# Side-chain swaps in a nanobody against a bdelloid U-box protein

The binder covers a largely loop-built surface of a U-box domain-containing protein from Bdelloidea, bordered by helices and a strand. Nonpolar side chains lie there among polar and charged ones.

Target sequence: MLAAFSGENLPTSITTRIPDALLCPITSDLFEDPVLAEDGHTYERQAIVQWIRQNGTSPITREPLHEKNLRTNYTIRKLVEELHLNNSLVS

Starting nanobody sequence: QVQLQESGGGLVQPGGSLRLSCAASGSLADYGILGWYRQPPGKQREWVATIIGRTTTDYADSVKGRFAISRDNAKNTVYLQMNDLKPEDTAVYYCNARRGFRESWGQGTQVTVSS

In silico complex, binder last:
């Protein structure tokens, strides 16, 4: 479960303050346009669309995925937006 | 691109356990998706388990509760702990690492579950 975001910085012994759940499995970057795929995983839209067009299957399960069934993950988008706001307030 | 080598396979009785290791020739730190796949005799390669990032795991239904994937970036190694093994788990097991659109496969290690 993701912890609620706060204005506090993580300890310096952690090289990133970004929870894994907010990073795209394909790009390893913070989500900009997170989409939920049929495999139950969330990806960056541009990355998973490119993957599907090349392979037609999940990068993880290898089961078929369809571009038309990608749906915006509003919960993840909101969490990323809150992370940006917290970083702006702290900096 | 890293090179991957599996080890730890072998012959085991039903109900037994094995731990597979996948050693990488270089750093796995930038590989966001690491996984295990298997090819049973006469069948297509099928997904077994994946670790995404540091801690997020997912499993094929057939192995949930029996198998556990983990990674140790300091050792550049991915593990698959296999418990309560069944004859249906007999396969060549392959390690996979993905960074972006690049992926690497190991050569495989044979697991045979037989009485």
């Amino acid at each position: 479960m993701l912890a609620a975001f706060s204005g506090e910085n993580l300890p310096t012994s952690i090289t990133t303050r970004i929870p894994d759940a907010l990073l795209c499995p394909i790009t390893s970057d913070l989500f900009e346009d997170p989409v939920l795929a049929e495999d139950g995983h969330t990806y960056e839209r541009q990355a998973i669309v490119q993957w599907i067009r090349q392979n037609g299957t999940s990068p993880i399960t290898r089961e078929p995925l369809h571009e038309k069934n990608l749906r915006t993950n509003y919960t993840i988008r909101k969490l990323v937006e809150e992370l940006h706001l917290n970083n702006s307030l702290v900096s | 691109q890293v090179q991957l080598q599996e080890s730890g396979g072998g012959l085991v009785q039903p109900g037994g356990s094995l731990r597979l290791s996948c050693a990488a020739s270089g750093s796995l730190a930038d590989y966001g998706i690491l996984g295990w796949y298997r090819q049973p005799p006469g069948k297509q390669r099928e997904w077994v388990a994946t670790i995404i990032g540091r801690t997020t795991t997912d499993y094929a239904d057939s192995v949930k509760g029996r198998f556990a994937i983990s990674r140790d970036n300091a050792k550049n190694t991915v593990y698959l702990q296999m418990n309560d093994l069944k004859p249906e788990d007999t396969a060549v097991y392959y390690c996979n690492a993905r960074r972006g659109f690049r992926e690497s496969w190991g050569q495989g290690t044979q697991v045979t579950v037989s009485s």

Numbering runs sequentially along each chain and follows no antibody scheme. All structures and changes in binding are computed by a model, and none is measured. Each variant is built on the reference, the best design so far, and compared with it.

## I52E + G100L

Given I52E + G100L, the model expects greatly diminished binding. Binder I52 in CDR2 rests against target P25, H41 and I60, while G100 in CDR3 makes a backbone hydrogen bond with target I26. The variant cannot be placed reliably. A charge on a largely nonpolar patch is a plausible cause, though the leucine may contribute.

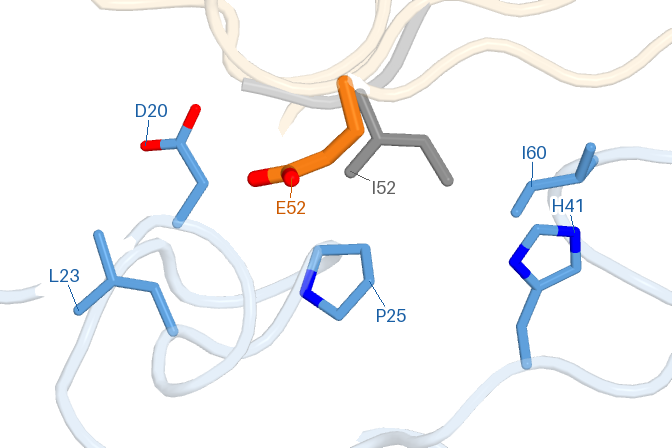
I52E overlaid on the earlier pose near target P25, H41 and I60, with the old side chain gray, the new one orange and target residues blue. Each close-up shows one of several predicted models, with close polar atoms joined by dashes; the text counts only contacts that most of the models share.

## D58S + F101D

Next to the reference, the D58S + F101D variant is predicted to bind far worse. Binder D58 in CDR2 hydrogen-bonds to target H41, and the F101 ring in CDR3 lies against target I26, A47, Q50 and W51. No dependable pose remains. Aspartate is a poor substitute for a ring against tryptophan, but the two swaps cannot be separated here.

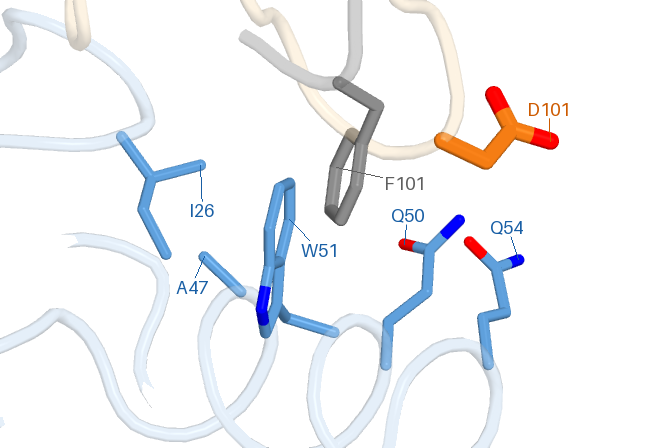
F101D beside target I26, A47, Q50 and W51.

## I33L + D58E

The modelled interaction is essentially unaffected by I33L + D58E. Leucine in CDR1 keeps the contacts with target P25 and I60, and glutamate keeps the bond to target H41 while reaching I60. Hydrogen bonding to that isoleucine's backbone passes from binder Y37 to W47 and T50, and binder I52 leaves target H41. These conservative swaps appear to trade similar contacts, and neither is retained.

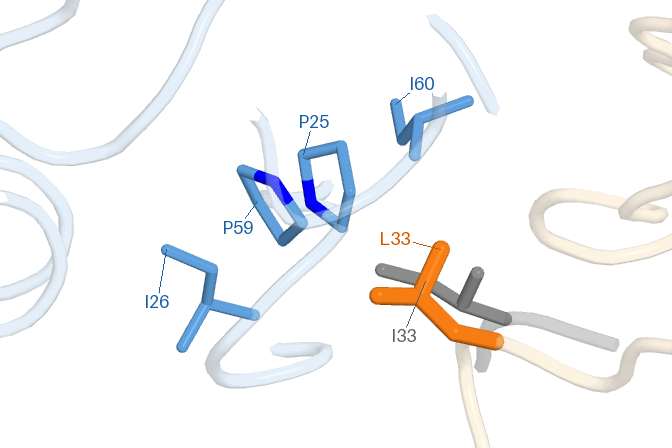
I33L beside target P25 and I60.

## D58N

According to the prediction, D58N makes the binder far worse at holding the target. The aspartate's hydrogen bond to target H41 gives way to an uncertain placement of the whole nanobody. Asparagine is similar in size but neutral, which suggests that the carboxylate helps secure the starting design.

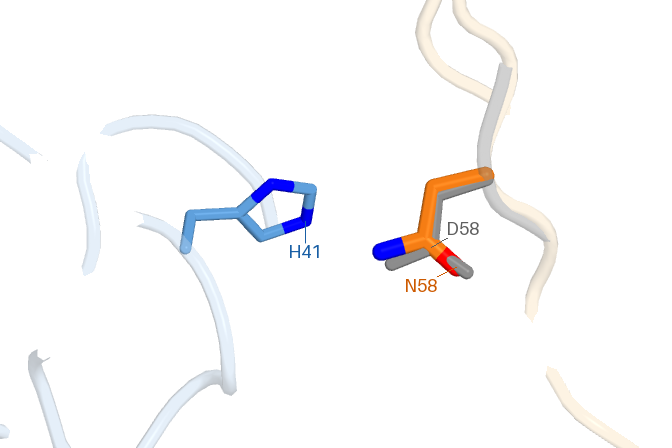
D58N overlaid on the earlier pose beside target H41.

## D58A + N96H

With D58A + N96H, the binder is expected to engage the target much less readily. Alanine cannot form the side-chain bond to target H41, and histidine adds bulk in CDR3 where N96 only grazes target R62. The model settles on no pose. Losing the carboxylate may be enough, although N96H is not tested alone.

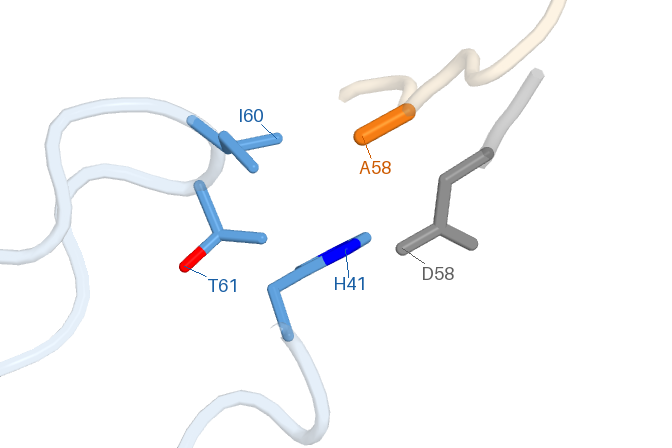
D58A near target H41, I60 and T61.

## G53N

Predicted affinity improves with G53N. Glycine in CDR2 makes only marginal contact with target D20, whereas asparagine lies against both D20 and L23. A small polar side chain probably fills unused space at this partly charged edge. The variant becomes the reference.

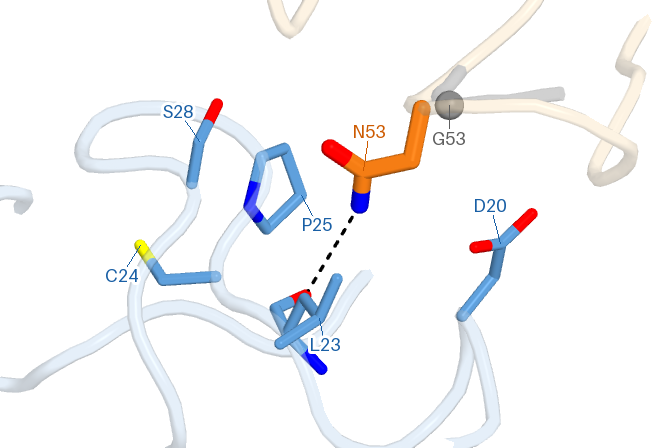
G53N beside target D20, L23 and S28.

## G32N

Given G32N, the model expects diminished binding. Glycine in CDR1 just brushes target P25 and S28, while asparagine hydrogen-bonds to the P25 backbone and to S28. Binder F101 also reaches target Q54. However, binder I33 loses target I60, and binder G100 loses its backbone bond with target I26. In this setting, the new bonds seem to cost more than they return.

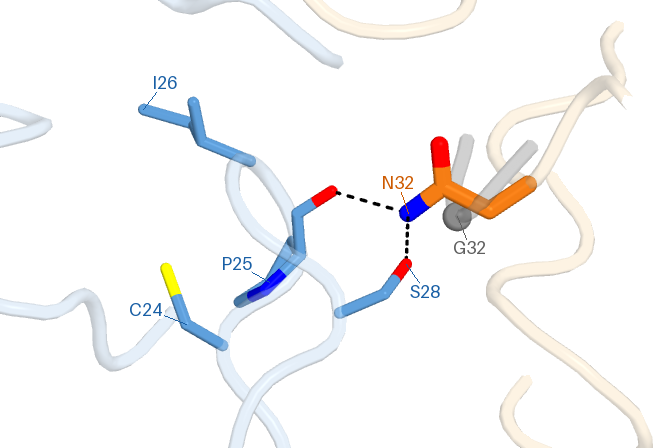
G32N beside target P25, I26 and S28.

## T50E + F101Y

Compared with the reference, T50E + F101Y is predicted to bind worse, and the pose shifts. Binder position 50 in CDR2 leaves target I60 for a salt bridge with target R17. The ring at 101 abandons target A47, Q50 and W51 for P25 and I60, with a hydrogen bond to H41. Binder R54 and T55 lose bonds to target D20. The new polar pairs apparently do not repay these losses, and either swap could drive the shift.

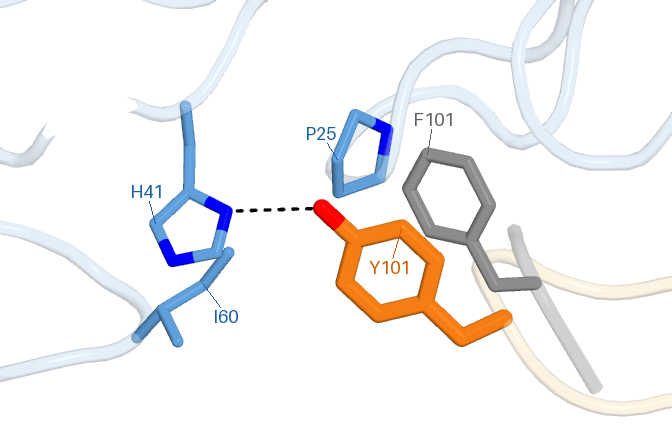
F101Y near target P25, H41 and I60, with the old binder overlaid on the new pose.

## I33L + T55S

The modelled interaction benefits from I33L + T55S. Leucine keeps the contacts with target P25, P59 and I60, and serine in CDR2 keeps threonine's backbone and side-chain bonds to target D20. The gains lie nearby, where binder N53 bonds to target S28 and binder T56 to target D20. CDR2 may seat more closely, though neither swap is isolated. Both are carried forward.

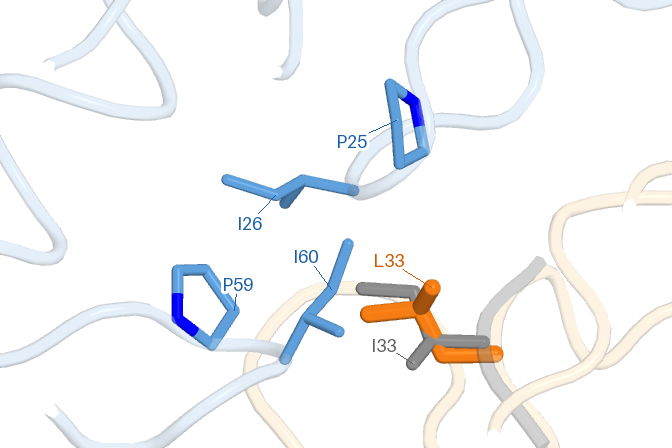
I33L beside target P25, P59 and I60.

## D58E + F101L

The prediction has D58E + F101L making the binder worse at holding the target. Glutamate still touches target H41 but lacks the hydrogen bond. Leucine retains target Q50 and W51 while losing I26 and A47. Since D58E appeared earlier in a neutral pair, the ring's lost coverage is a likely factor, but the missing bond may also count.

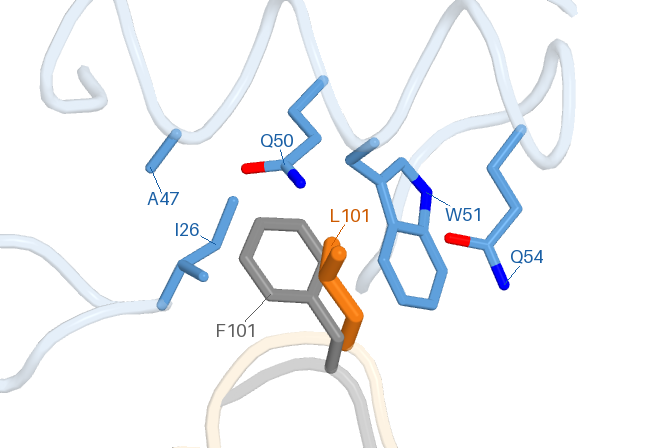
F101L beside target I26, A47, Q50 and W51.

## I52R + R54D

Carrying I52R + R54D, the binder is expected to engage the target far less readily, and its position becomes uncertain. Binder I52 covers target P25 and I60, while R54 in CDR2 forms a salt bridge with target D20 and bonds to the target I18 backbone. The swaps put a charge on the nonpolar patch and an acid next to an acid, and both probably hurt.

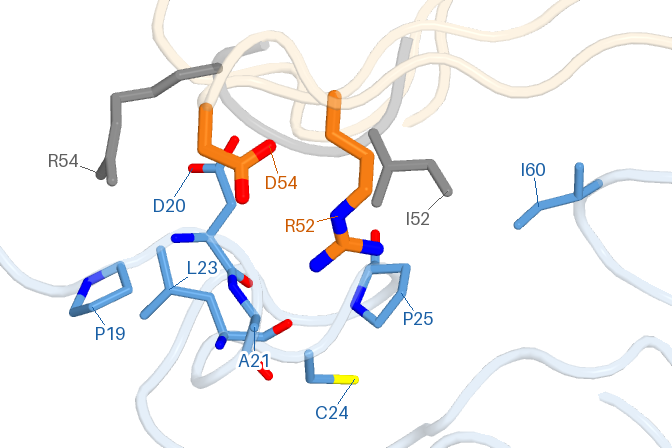
I52R + R54D overlaid on the earlier pose near target D20, P25 and I60.

## G32Y + R98V

Predicted affinity worsens sharply with G32Y + R98V, and no reliable complex emerges. Binder G32 sits lightly against target P25 and S28. R98 in CDR3 leans on target W51, close to the like charge of target R62. Tyrosine may crowd the target loop, or valine may be too short to cover the tryptophan.

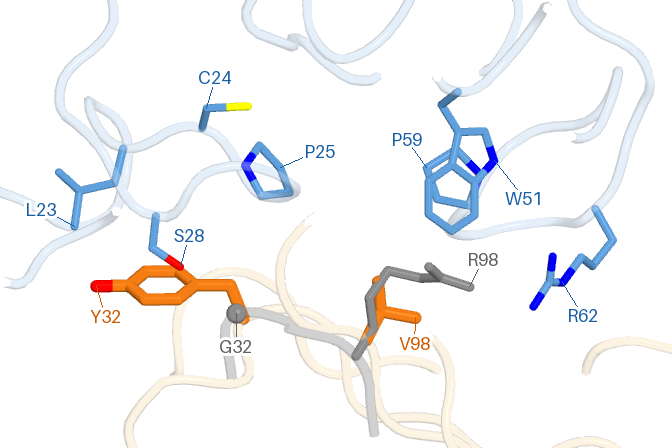
G32Y + R98V near target P25, S28, W51 and R62.

## R54D

Given R54D alone, the model expects diminished binding. The backbone bond to target D20 survives, but the salt bridge turns into a like-charge encounter, and contacts with target R17 and I18 disappear. Binder T56 also loses its bonds to target D20. The drop is smaller than with I52R + R54D, implying that I52R adds a penalty there.

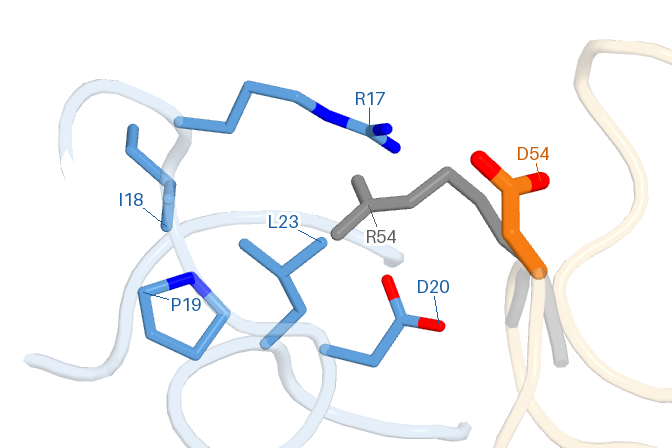
R54D beside target R17, I18 and D20.

## R54Q

Next to the reference, the R54Q variant is predicted to bind about equally well. Glutamine keeps only the backbone bond to target D20, and binder T56 again loses its bonds there. The salt bridge thus seems dispensable, perhaps because arginine also suffers repulsion from target R17. The comparison points to negative charge as the problem with R54D. The reference keeps R54.

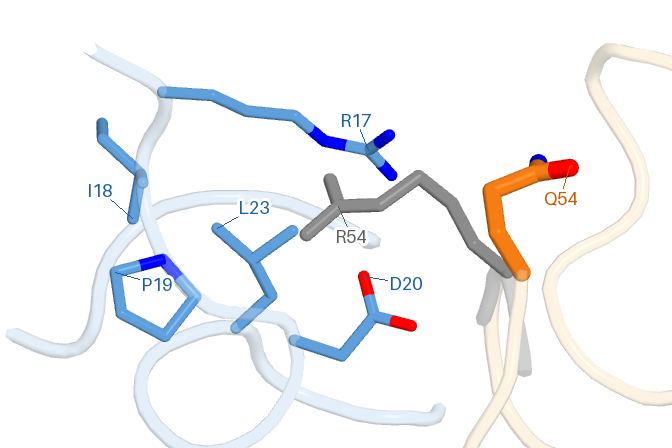
R54Q beside target R17, I18 and D20.

## N53V + S55V

The modelled interaction suffers heavily with N53V + S55V, leaving no trustworthy pose. Binder N53 hydrogen-bonds to target S28 and the L23 backbone, and the S55 hydroxyl bonds to target D20. Valine can make none of these side-chain bonds, and its branching may strain the CDR2 turn. The share of each swap is unknown.

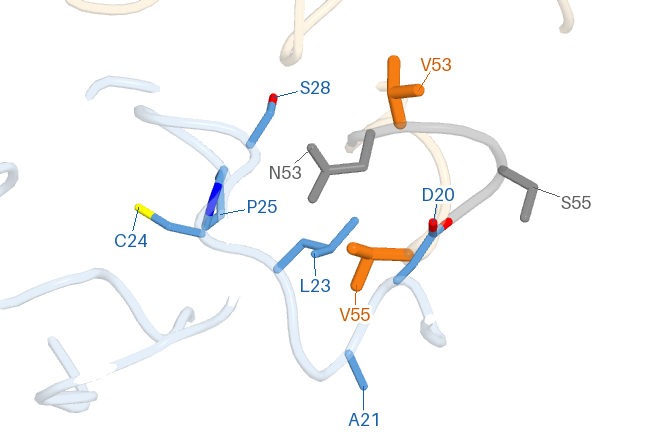
N53V + S55V overlaid on the earlier pose near target D20, L23 and S28.

## N53M + G100W

According to the prediction, N53M + G100W leaves the binder worse at holding the target. Methionine touches target D20, L23 and S28 without asparagine's hydrogen bonds. Tryptophan keeps the backbone bond with target I26 and adds contact with I26, T27 and A47. Meanwhile binder F101 loses target I26, and binder T56 loses target D20. The added bulk appears not to make up for what it displaces.

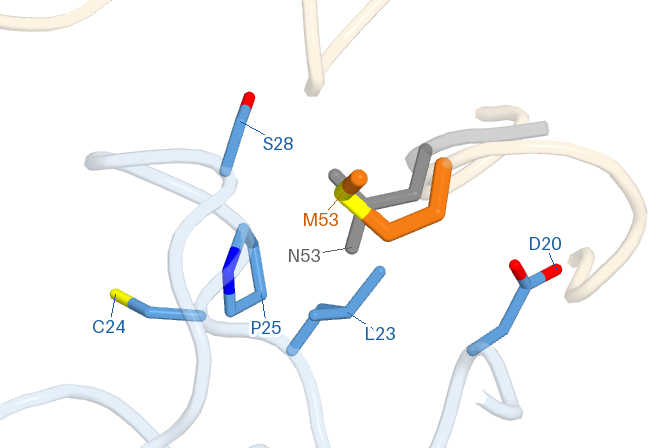
N53M beside target D20, L23 and S28.

## G32N + R98L

With G32N + R98L, the binder is expected to engage the target more readily. Asparagine now hydrogen-bonds to the backbone of target P25 and I26 and rests against S28. Leucine preserves contact with target W51 and removes the positive charge near target R62, a plausible benefit.

G32N alone lowered predicted binding earlier, but the reference has since acquired I33L + T55S. The reversal could therefore reflect R98L, the new background or both. The pair is carried forward.

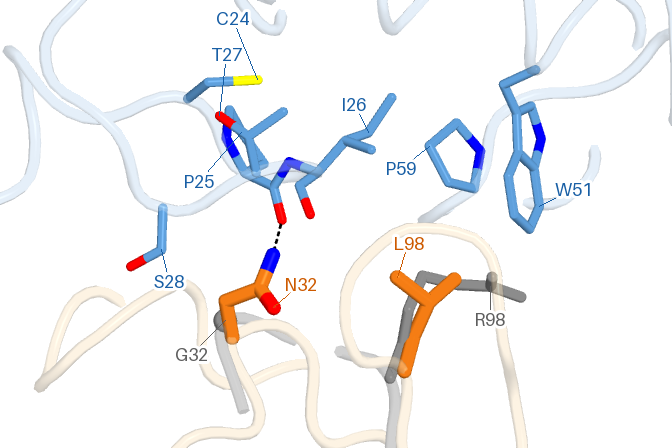
G32N + R98L beside target P25, I26, S28 and W51.

## L28I + R102T

Predicted affinity is roughly maintained with L28I + R102T. Neither binder position, 28 in CDR1 or 102 in CDR3, contacts the target consistently before or after the swaps. That probably explains the tolerance, and the reference stays as it is.

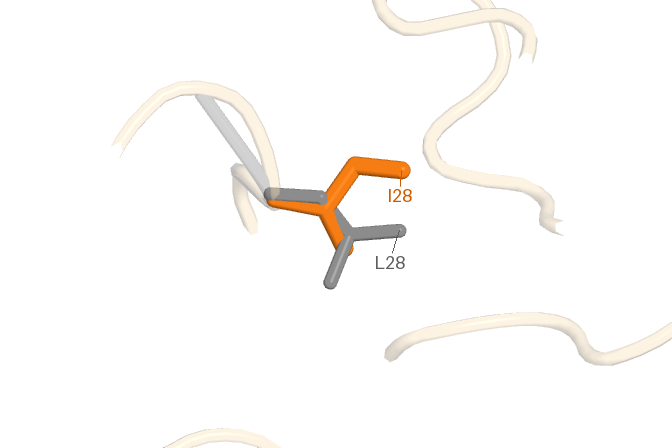
L28I, with no target residue close enough to be drawn.

## L28I + D58S

Given L28I + D58S, the model expects essentially unaltered binding. Binder position 28 remains without a steady contact. Serine only grazes target H41, losing aspartate's hydrogen bond, and binder N53 loses its bond to target S28. Every earlier variant without an acid at 58 fared far worse, so contacts acquired since may have reduced the need for it. Neither swap is retained.

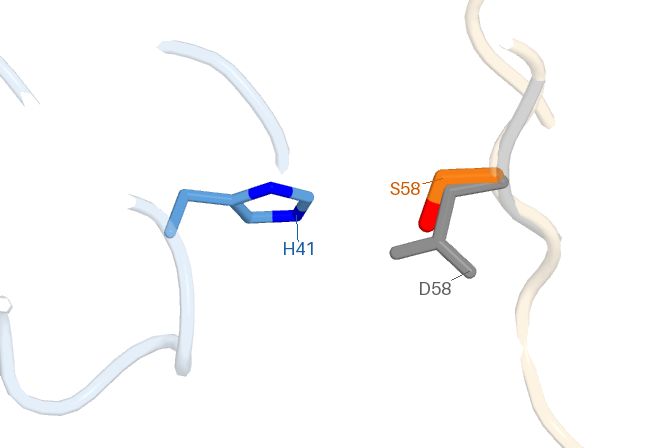
D58S beside target H41.

## The final design

The best design carries G32N + I33L + G53N + T55S + R98L. It is predicted to bind far better than the starting nanobody, and the model is confident in its interface.

Final sequence: QVQLQESGGGLVQPGGSLRLSCAASGSLADYNLLGWYRQPPGKQREWVATIINRSTTDYADSVKGRFAISRDNAKNTVYLQMNDLKPEDTAVYYCNALRGFRESWGQGTQVTVSS

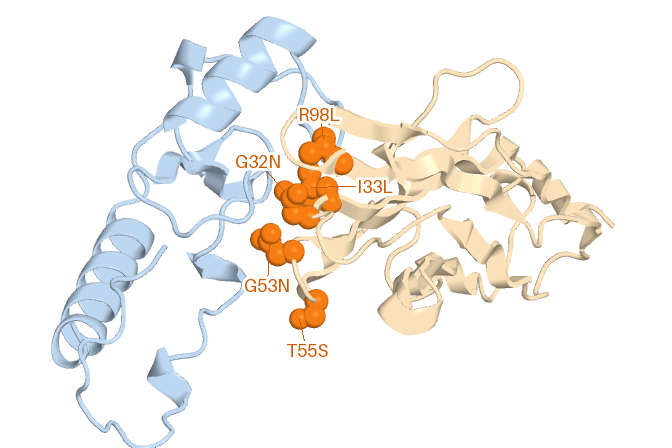
The final complex, with the target pale blue, the binder pale orange and side chains that differ from the start shown as orange spheres.

## What the target asks of a binder

The predictions favor nonpolar cover for target P25, P59 and I60, supplied by binder L33 and I52, with framework W47 and CDR2 T50 also against I60. They favor phenylalanine at binder 101, spanning target I26, A47, Q50 and W51. Beside it, leucine at 98 covers target W51, and glycine at 100 bonds through its backbone to target I26.

Around this core, small hydrogen-bonding side chains are preferred. Binder N53 meets target L23 and S28, while S55 and T56 meet target D20. Binder N32 reaches the backbone of target P25 and I26, though its value appears to depend on context. Binder 54 accepts arginine or glutamine. An acid at 58 facing target H41 seems important in the starting design and less so in the final one. Binder Y37, N96 and E103 provide polar partners for target R62, although their individual contributions are untested.

The clearest thing to avoid is an acid at binder 54, next to target D20. Paired swaps also argue, less directly, against charge at 50, 52 or 101, nonpolar side chains at 53 and 55, and bulk at 32 or 100. Across these predictions, a new contact is worth judging together with what its neighbors gain or lose.